A histidine on a helix, with an isoleucine beside it and a glutamate a turn away, marks this site on ribosomal RNA small subunit methyltransferase D from Gammaproteobacteria. Our binder is a 118-residue nanobody. All structures and outcomes here are computed, not measured.

Target: MKRETCKHKSTAGIRIIGGSLKRSKIEVLNRVGLRPTPNRVRETLFNWLMPFIPGASILDCFAGSGALGLEALSRGAFTCTFVEQDPQIAKHIESNIERFELHTHANLLANDVFEIPDEVVIHADIIFADPPFHYGISQKFLTWVKDKVHQDSRLVIECGKHETLNLEGFEIIKELKTGIDSLHLLRPIS

Starting nanobody: EVQLVESGGGVVQPGGSLRLSCAASGFTLSDYDLYWYRQAAGIERELIATIAPNGRTRYVDSVKGRFTISRDNSENTMYLQMNSLRAEDTGLYYCARLVIFPTVELYWGQGTLVTVSS

Here is the predicted structure of the unmutated complex.
Amino acid sequence: MKRETCKHKSTAGIRIIGGSLKRSKIEVLNRVGLRPTPNRVRETLFNWLMPFIPGASILDCFAGSGALGLEALSRGAFTCTFVEQDPQIAKHIESNIERFELHTHANLLANDVFEIPDEVVIHADIIFADPPFHYGISQKFLTWVKDKVHQDSRLVIECGKHETLNLEGFEIIKELKTGIDSLHLLRPIS
Amino acid sequence: EVQLVESGGGVVQPGGSLRLSCAASGFTLSDYDLYWYRQAAGIERELIATIAPNGRTRYVDSVKGRFTISRDNSENTMYLQMNSLRAEDTGLYYCARLVIFPTVELYWGQGTLVTVSS
Repeated sequence: MKRETCKHKSTAGIRIIGGSLKRSKIEVLNRVGLRPTPNRVRETLFNWLMPFIPGASILDCFAGSGALGLEALSRGAFTCTFVEQDPQIAKHIESNIERFELHTHANLLANDVFEIPDEVVIHADIIFADPPFHYGISQKFLTWVKDKVHQDSRLVIECGKHETLNLEGFEIIKELKTGIDSLHLLRPIS
Repeated sequence: EVQLVESGGGVVQPGGSLRLSCAASGFTLSDYDLYWYRQAAGIERELIATIAPNGRTRYVDSVKGRFTISRDNSENTMYLQMNSLRAEDTGLYYCARLVIFPTVELYWGQGTLVTVSS
């Protein structure tokens, strides 16, 4: 089934919370199905990640607005690779990379995340996965990624509040439940 | 021209040590993720160690505590120190460079053979 979406130009109220780009506004395409992580959730997440961010390589697997990857870069991550399959959303992420002058620290792969090379996953110190909550994509991603990460990686995954994830191969470090979703900070067991 | 040349392979008894070198030319080693892979006969190449531009290292469980990846920026050379060698460490060892911009590519050396036998 083909879903038709209406494109709207909008400046959503997403701001970088901390770091060198603090208070900068992220311009986000207002589109059905594109839902940026709320500021409060991002603040909590980056408090958890603070020990790991300096110098880290970031992989933002379902980048959407790019808010997670951009926040990480602002807070001292070394690089970020954004993955976004939708070409219009991907172009918008590239526009923000240019606007923030991040071309030497960020790139975009306009691909299905499941088709990226394993070495891109291995390269990453911190992996963000905020997939759409329908169709079991969170579990598909977790199953796909578990044999590709290194022991020192950290994985941040979001899922719907009614999803139960099989976390085989991972250990939960932190968890946040909201009214609509769950956010997990994971590390590989072996 | 980008080149990676491995050396230092050889025959060693179980429990022994070897140091592999990966000399780079045509690029600055410290700007890239660098990798050591190994390939035993009849098996796909296996990633064993990485070093990132920031100096952070990673190892697979089978070599952790026994192998150490390092680099010398003044010599533009990466090393793999292999201690407590075992028969299953026998194989062809490759160094590799990851390029992410503008596309993701791995660049490989030719390999150096390590044989662990009594």

Numbering runs sequentially along each chain, not by an antibody scheme, making that histidine the target's H123. Every swap is in the binder, and each mutant is compared with the parent, the best design so far.

## Mutant 1

Problem: T50 grazes target I122, while I100 rests on target H123 and hydrogen-bonds through its backbone to N107. Does T50→K/I100→L tighten the predicted grip?

Solution: No, it loosens it, and the parent stays. No reliable pose emerges, but lysine's charge may sit poorly beside a greasy isoleucine.

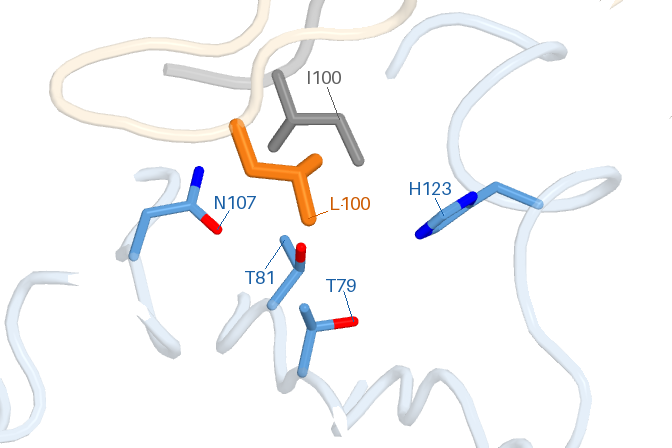
I100→L, with the old side chain gray, the new one orange, and target T79, T81, N107 and H123 blue. Dashes in these pictures mark polar contacts in a single prediction; the text counts only contacts that most of the models share.

## Mutant 2

Problem: D33 in CDR1 hydrogen-bonds to target H123, and N54 in CDR2 to the backbone of target G55. Is D33→E/N54→M at least as good as the parent?

Solution: No, it is predicted to fall far short. Its placement is uncertain, though glutamate may overreach the histidine, and methionine lacks asparagine's hydrogen-bonding amide.

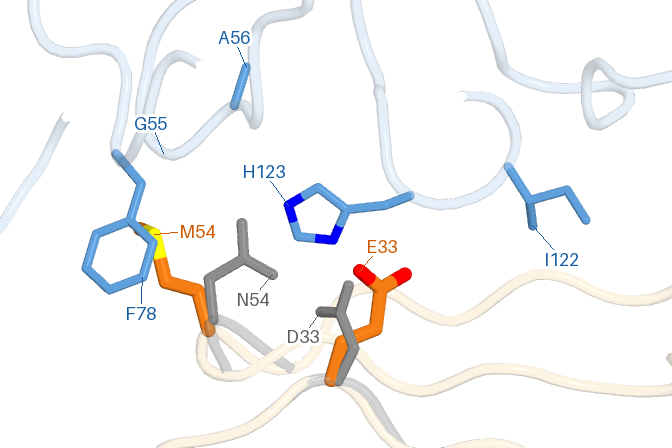
D33→E/N54→M laid onto the parent's pose, near target G55, F78 and H123.

## Mutant 3

Problem: R58 in CDR2 forms a salt bridge with target D125 and leans on H150, while I100 meets target N107 and H123. Is R58→V/I100→S bad news for modelled binding?

Solution: Yes, it is. There is no dependable pose, but small, polar serine probably covers the histidine poorly.

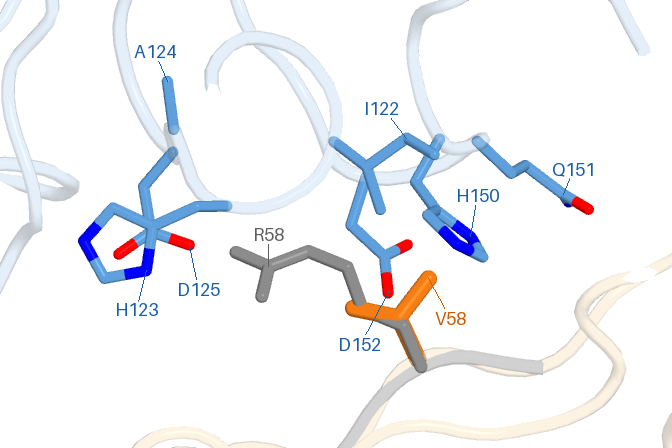
R58→V laid onto the parent's pose, near target I122, D125 and H150.

## Mutant 4

Problem: In CDR3, L98 lies against target H123, and F101 against target strand residues A106 and N107. Does L98→V/F101→L hold the target more firmly in the model?

Solution: Yes, more firmly, and it becomes the parent. V98 touches target E119, and L101 adds target T79 and H105 to the old contacts. Binder Y35 gains target I122, binder I100 gains target V120, and binder P102 makes a backbone hydrogen bond to target N107. The loop may settle better, though neither swap can claim the credit alone.

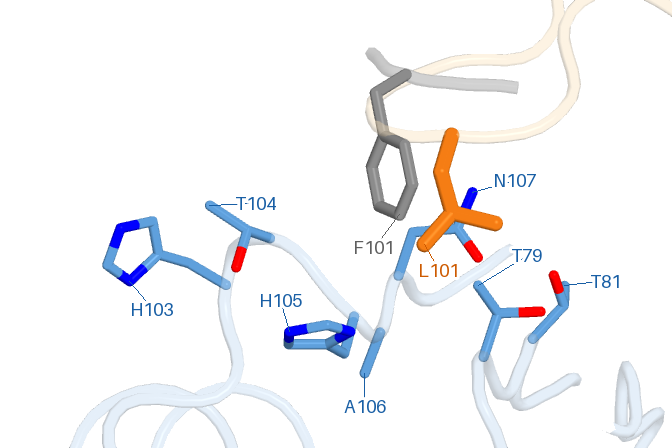
F101→L beside target T79, H105, A106 and N107.

## Mutant 5

Problem: A52 has no steady partner. R58 now hydrogen-bonds to the backbone of target D147 and V149, still leaning on H150. Does A52→L/R58→L clear the parent's bar?

Solution: Yes, it is predicted to surpass it by far, and both swaps carry forward. L52 covers target H150, while L58 nestles against target I122, K148 and V149. Binder R56 gains a salt bridge to target D152, and binder D33 gains packing against target H123. Together, the leucines seem to give this patch a well-fitted nonpolar cover.

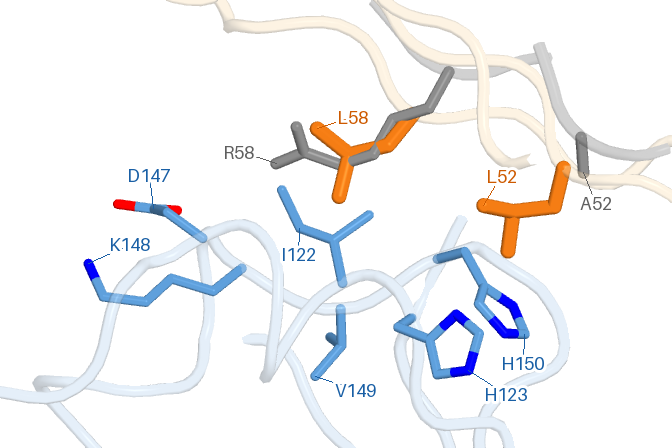
A52→L/R58→L with target I122, K148, V149 and H150.

## Mutant 6

Problem: P53 has no lasting contact in this parent, and I100 touches target N107, V120 and H123. Does P53→D/I100→L hurt predicted binding?

Solution: Yes, so the parent stays. D53 only brushes target H123, and L100 keeps isoleucine's partners. However, binder Y35 loses target I122, and binder P102 loses its bond to target N107. Removing a rigid proline or moving a side-chain branch may shift the loops.

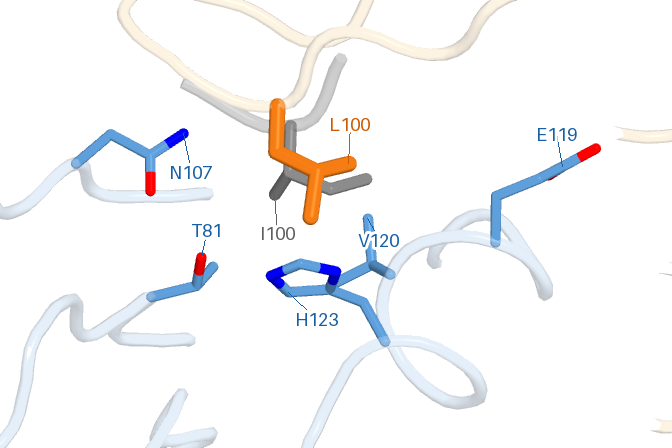
I100→L near target N107, V120 and H123.

## Mutant 7

Problem: L52 covers target H150, and I100 spans target N107, V120 and H123. Is the target predicted to be bound more firmly with L52→V/I100→L?

Solution: No, far less firmly. The complex cannot be modelled with confidence, but valine may be too short to reach H150.

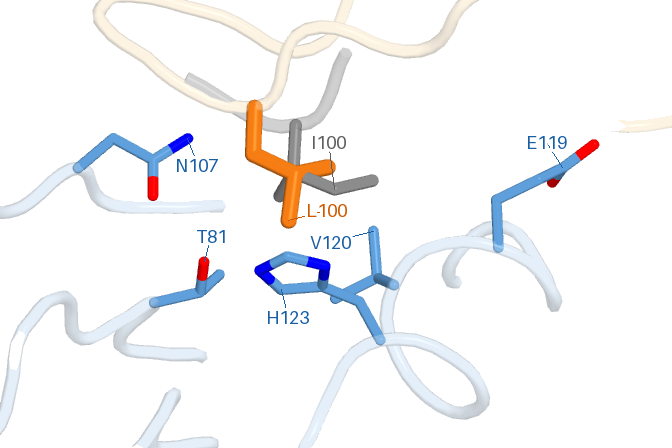
I100→L among target T81, N107, E119, V120 and H123.

## Mutant 8

Problem: Y35 sits against target E119 and I122, and L52 against target H150. Does Y35→W/L52→D measure up to the parent?

Solution: No, the prediction puts it far behind. W35 keeps tyrosine's partners, but D52 finds no steady one. Binder R56 stops packing against target H150 and D152, as does binder D33 against target H123. New contacts from binder L58 and L106 apparently cannot offset these losses.

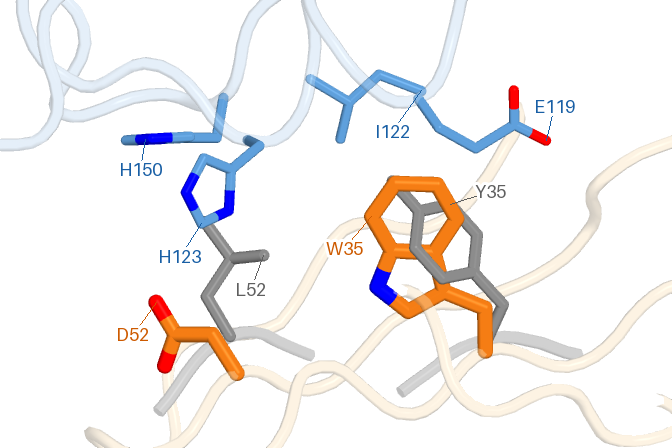
Y35→W/L52→D with target E119, I122, H123 and H150.

## Mutant 9

Problem: L58 touches target I122, K148 and V149, and I100 touches target N107, V120 and H123. Is L58→R/I100→L bad news for computed binding?

Solution: Yes, very bad. R58 forms a salt bridge to target D125 and a hydrogen bond to H150, yet binder L52 and R56 both come off that histidine, and L100 misses target V120. The polar bonds likely fail to repay the lost packing.

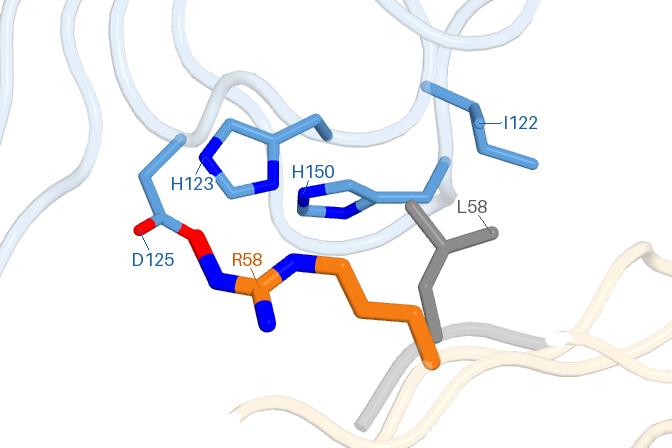
L58→R, with the parent laid onto the new pose, near target I122, D125 and H150.

## Mutant 10

Problem: D33 hydrogen-bonds to target H123, and L101 lies among target T79, H105, A106 and N107. Does D33→L/L101→F strengthen the modelled hold?

Solution: No, it weakens it greatly, leaving no trustworthy pose. Leucine's side chain cannot make aspartate's hydrogen bond, and phenylalanine may fit the strand patch less well.

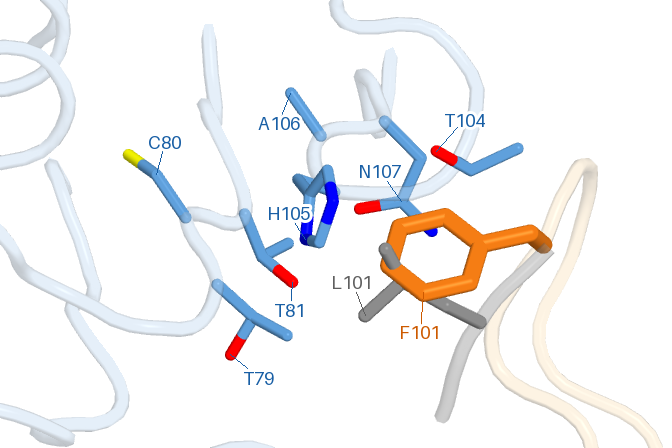
L101→F beside target T79, H105, A106 and N107.

## Mutant 11

Problem: V98 presses on target E119, which L106 only skims. Is V98→L/L106→I at least the parent's equal?

Solution: No, it is predicted to fall short. L98 adds target H123, and I106 closes in on E119. But binder Y35, R56 and L58 lose their packing on target I122, H150 and V149 respectively, suggesting that local gains cost fit elsewhere.

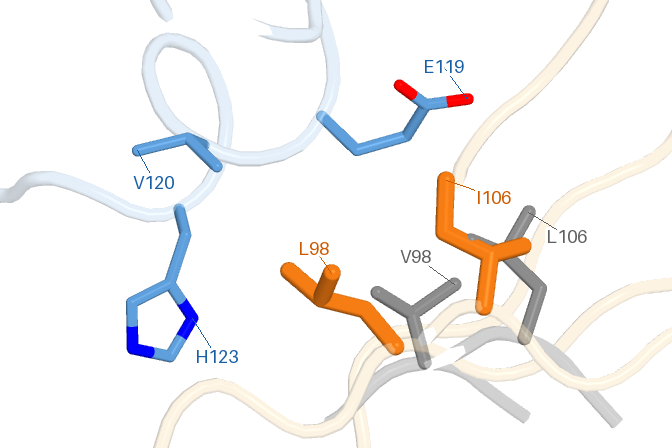
V98→L/L106→I with target E119, V120 and H123.

## Mutant 12

Problem: L101 occupies the patch around target T79 and A106, while L106 grazes target E119. Does L101→A/L106→D spell trouble for predicted binding?

Solution: Yes, serious trouble. The pose is unresolved, but alanine probably leaves a gap, and aspartate may repel the glutamate.

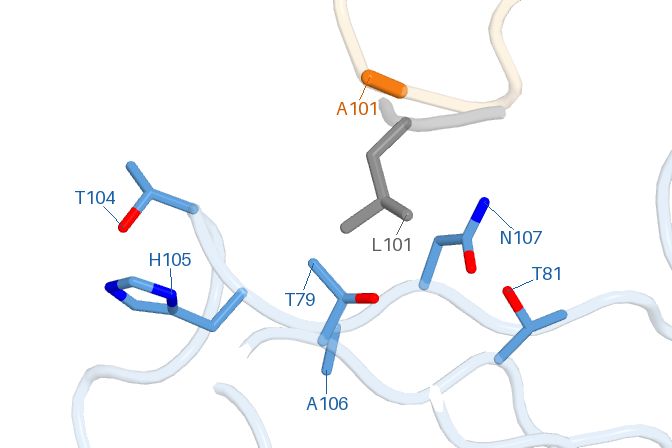
L101→A laid onto the parent's pose, near target T79, H105, A106 and N107.

## Mutant 13

Problem: T50 just reaches target I122, and I100 covers target V120 and H123 while bonding to N107. Does T50→F/I100→N give a firmer predicted complex?

Solution: No, a far weaker one, with no clear placement. Phenylalanine may crowd the interface, and asparagine puts a polar group against a nonpolar valine.

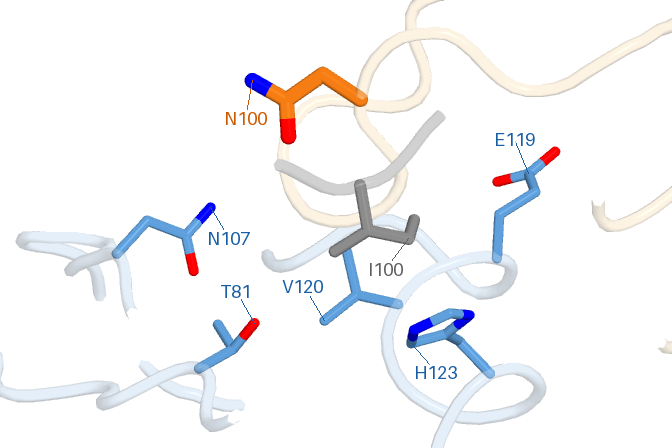
I100→N laid onto the parent's pose, near target N107, V120 and H123.

## Mutant 14

Problem: On the target helix, binder Y35 meets E119 and I122, and binder I100 meets V120 and H123. Can Y35→N/I100→A match the parent?

Solution: No, it misses widely in the model. Without a reliable pose, the likeliest reading is that smaller side chains leave the helix underpacked.

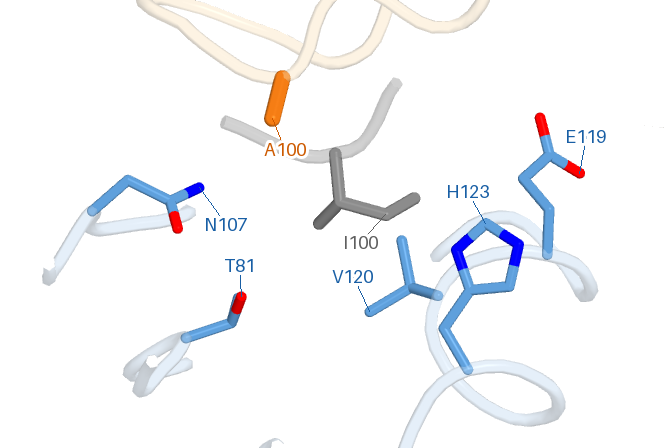
I100→A near target N107, E119, V120 and H123.

## Mutant 15

Problem: D33 hydrogen-bonds to target H123, and T50 brushes target I122. Is D33→S/T50→V a setback for predicted binding?

Solution: Yes, a large one. V50 does settle against I122, but S33 hardly reaches H123, and binder L58 loses target I122 and K148. The missing hydrogen bond and disturbed packing may both contribute.

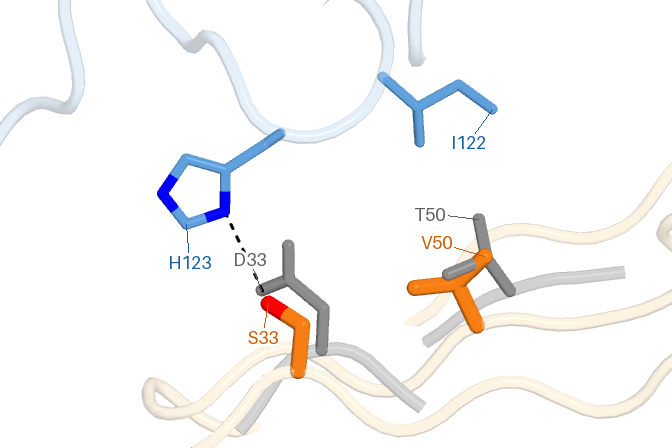
D33→S/T50→V with target I122 and H123.

## Mutant 16

Problem: D33 holds target H123, and L101 contacts target T79 and H105 through N107. Does D33→N/L101→G firm up modelled binding?

Solution: No, it is much weaker, and the pose is uncertain. Asparagine keeps aspartate's shape without its charge, while glycine removes a side chain and may loosen CDR3. Either could be responsible.

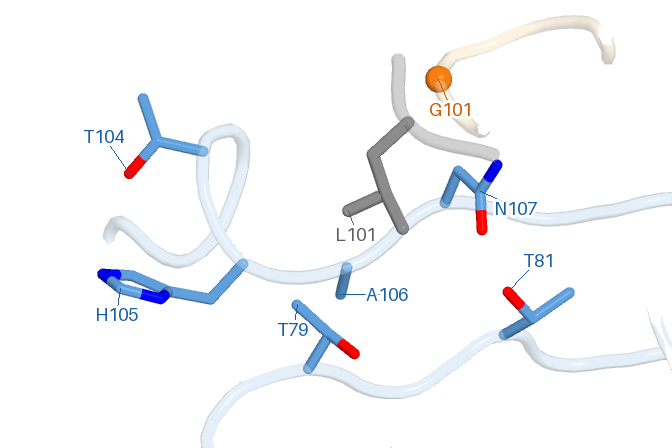
L101→G laid onto the parent's pose, near target T79, H105, A106 and N107.

## Mutant 17

Problem: L34 in CDR1 makes no steady target contact, and V98 touches target E119. Does L34→M/V98→F reach the parent's standard?

Solution: Yes, it is predicted to exceed it, and both swaps are kept. F98 spreads across target E119, V120 and H123, and binder V104 gains target L109, although binder Y35 and L58 lose target I122. The broad ring plausibly covers the helix better than valine or leucine. M34 has no steady partner either, but could help indirectly.

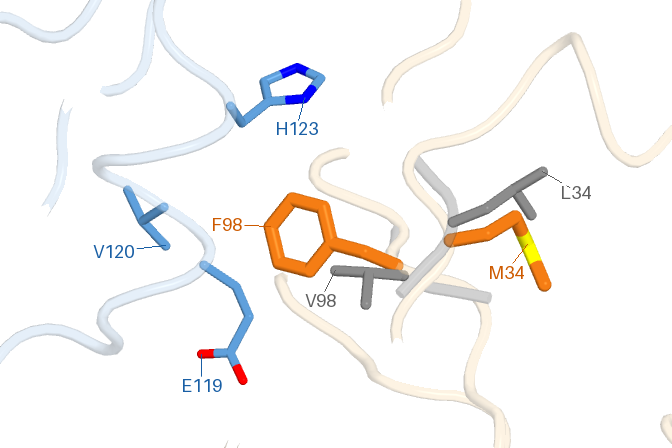
L34→M/V98→F with target E119, V120 and H123.

## What this target wants

The best design carries L34→M/A52→L/R58→L/L98→F/F101→L relative to the start. It is predicted to bind far better, with a confidently modelled interface.

Final nanobody: EVQLVESGGGVVQPGGSLRLSCAASGFTLSDYDMYWYRQAAGIERELIATILPNGRTLYVDSVKGRFTISRDNSENTMYLQMNSLRAEDTGLYYCARFVILPTVELYWGQGTLVTVSS

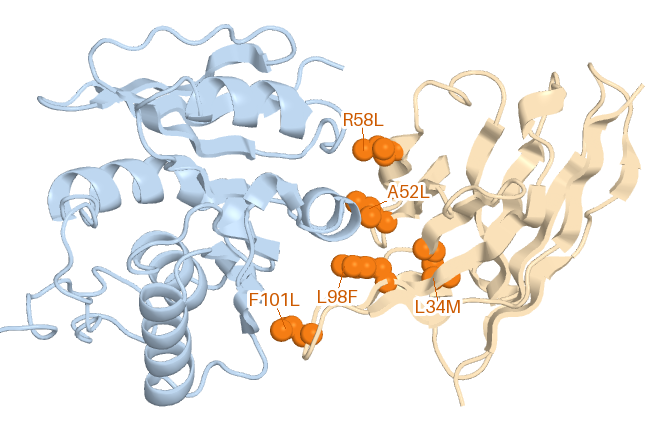
The final complex, with the target pale blue, the binder pale orange, and side chains that differ from the start as orange spheres.

The predictions favor nonpolar packing, supported by well-placed polar bonds. On the target helix, that means an aromatic ring at binder position 98 and isoleucine at 100, both covering target V120 and H123. Binder D33 hydrogen-bonds to that histidine, while target E119 takes packing from binder Y35 and a hydrogen bond from binder Y37.

Away from the helix, they favor leucine at binder position 101 against target T79 and H105 through N107, and leucines at 52 and 58 over the target's K148 to H150 loop. Binder R56 adds a salt bridge to target D152.

They disfavor replacing binder D33, T50 or I100, shrinking binder L52 or L101, and restoring arginine at 58. Because every swap comes paired with another, these single-position lessons remain inferences. More broadly, the models seldom reward a new contact that costs packing elsewhere, especially around target H150.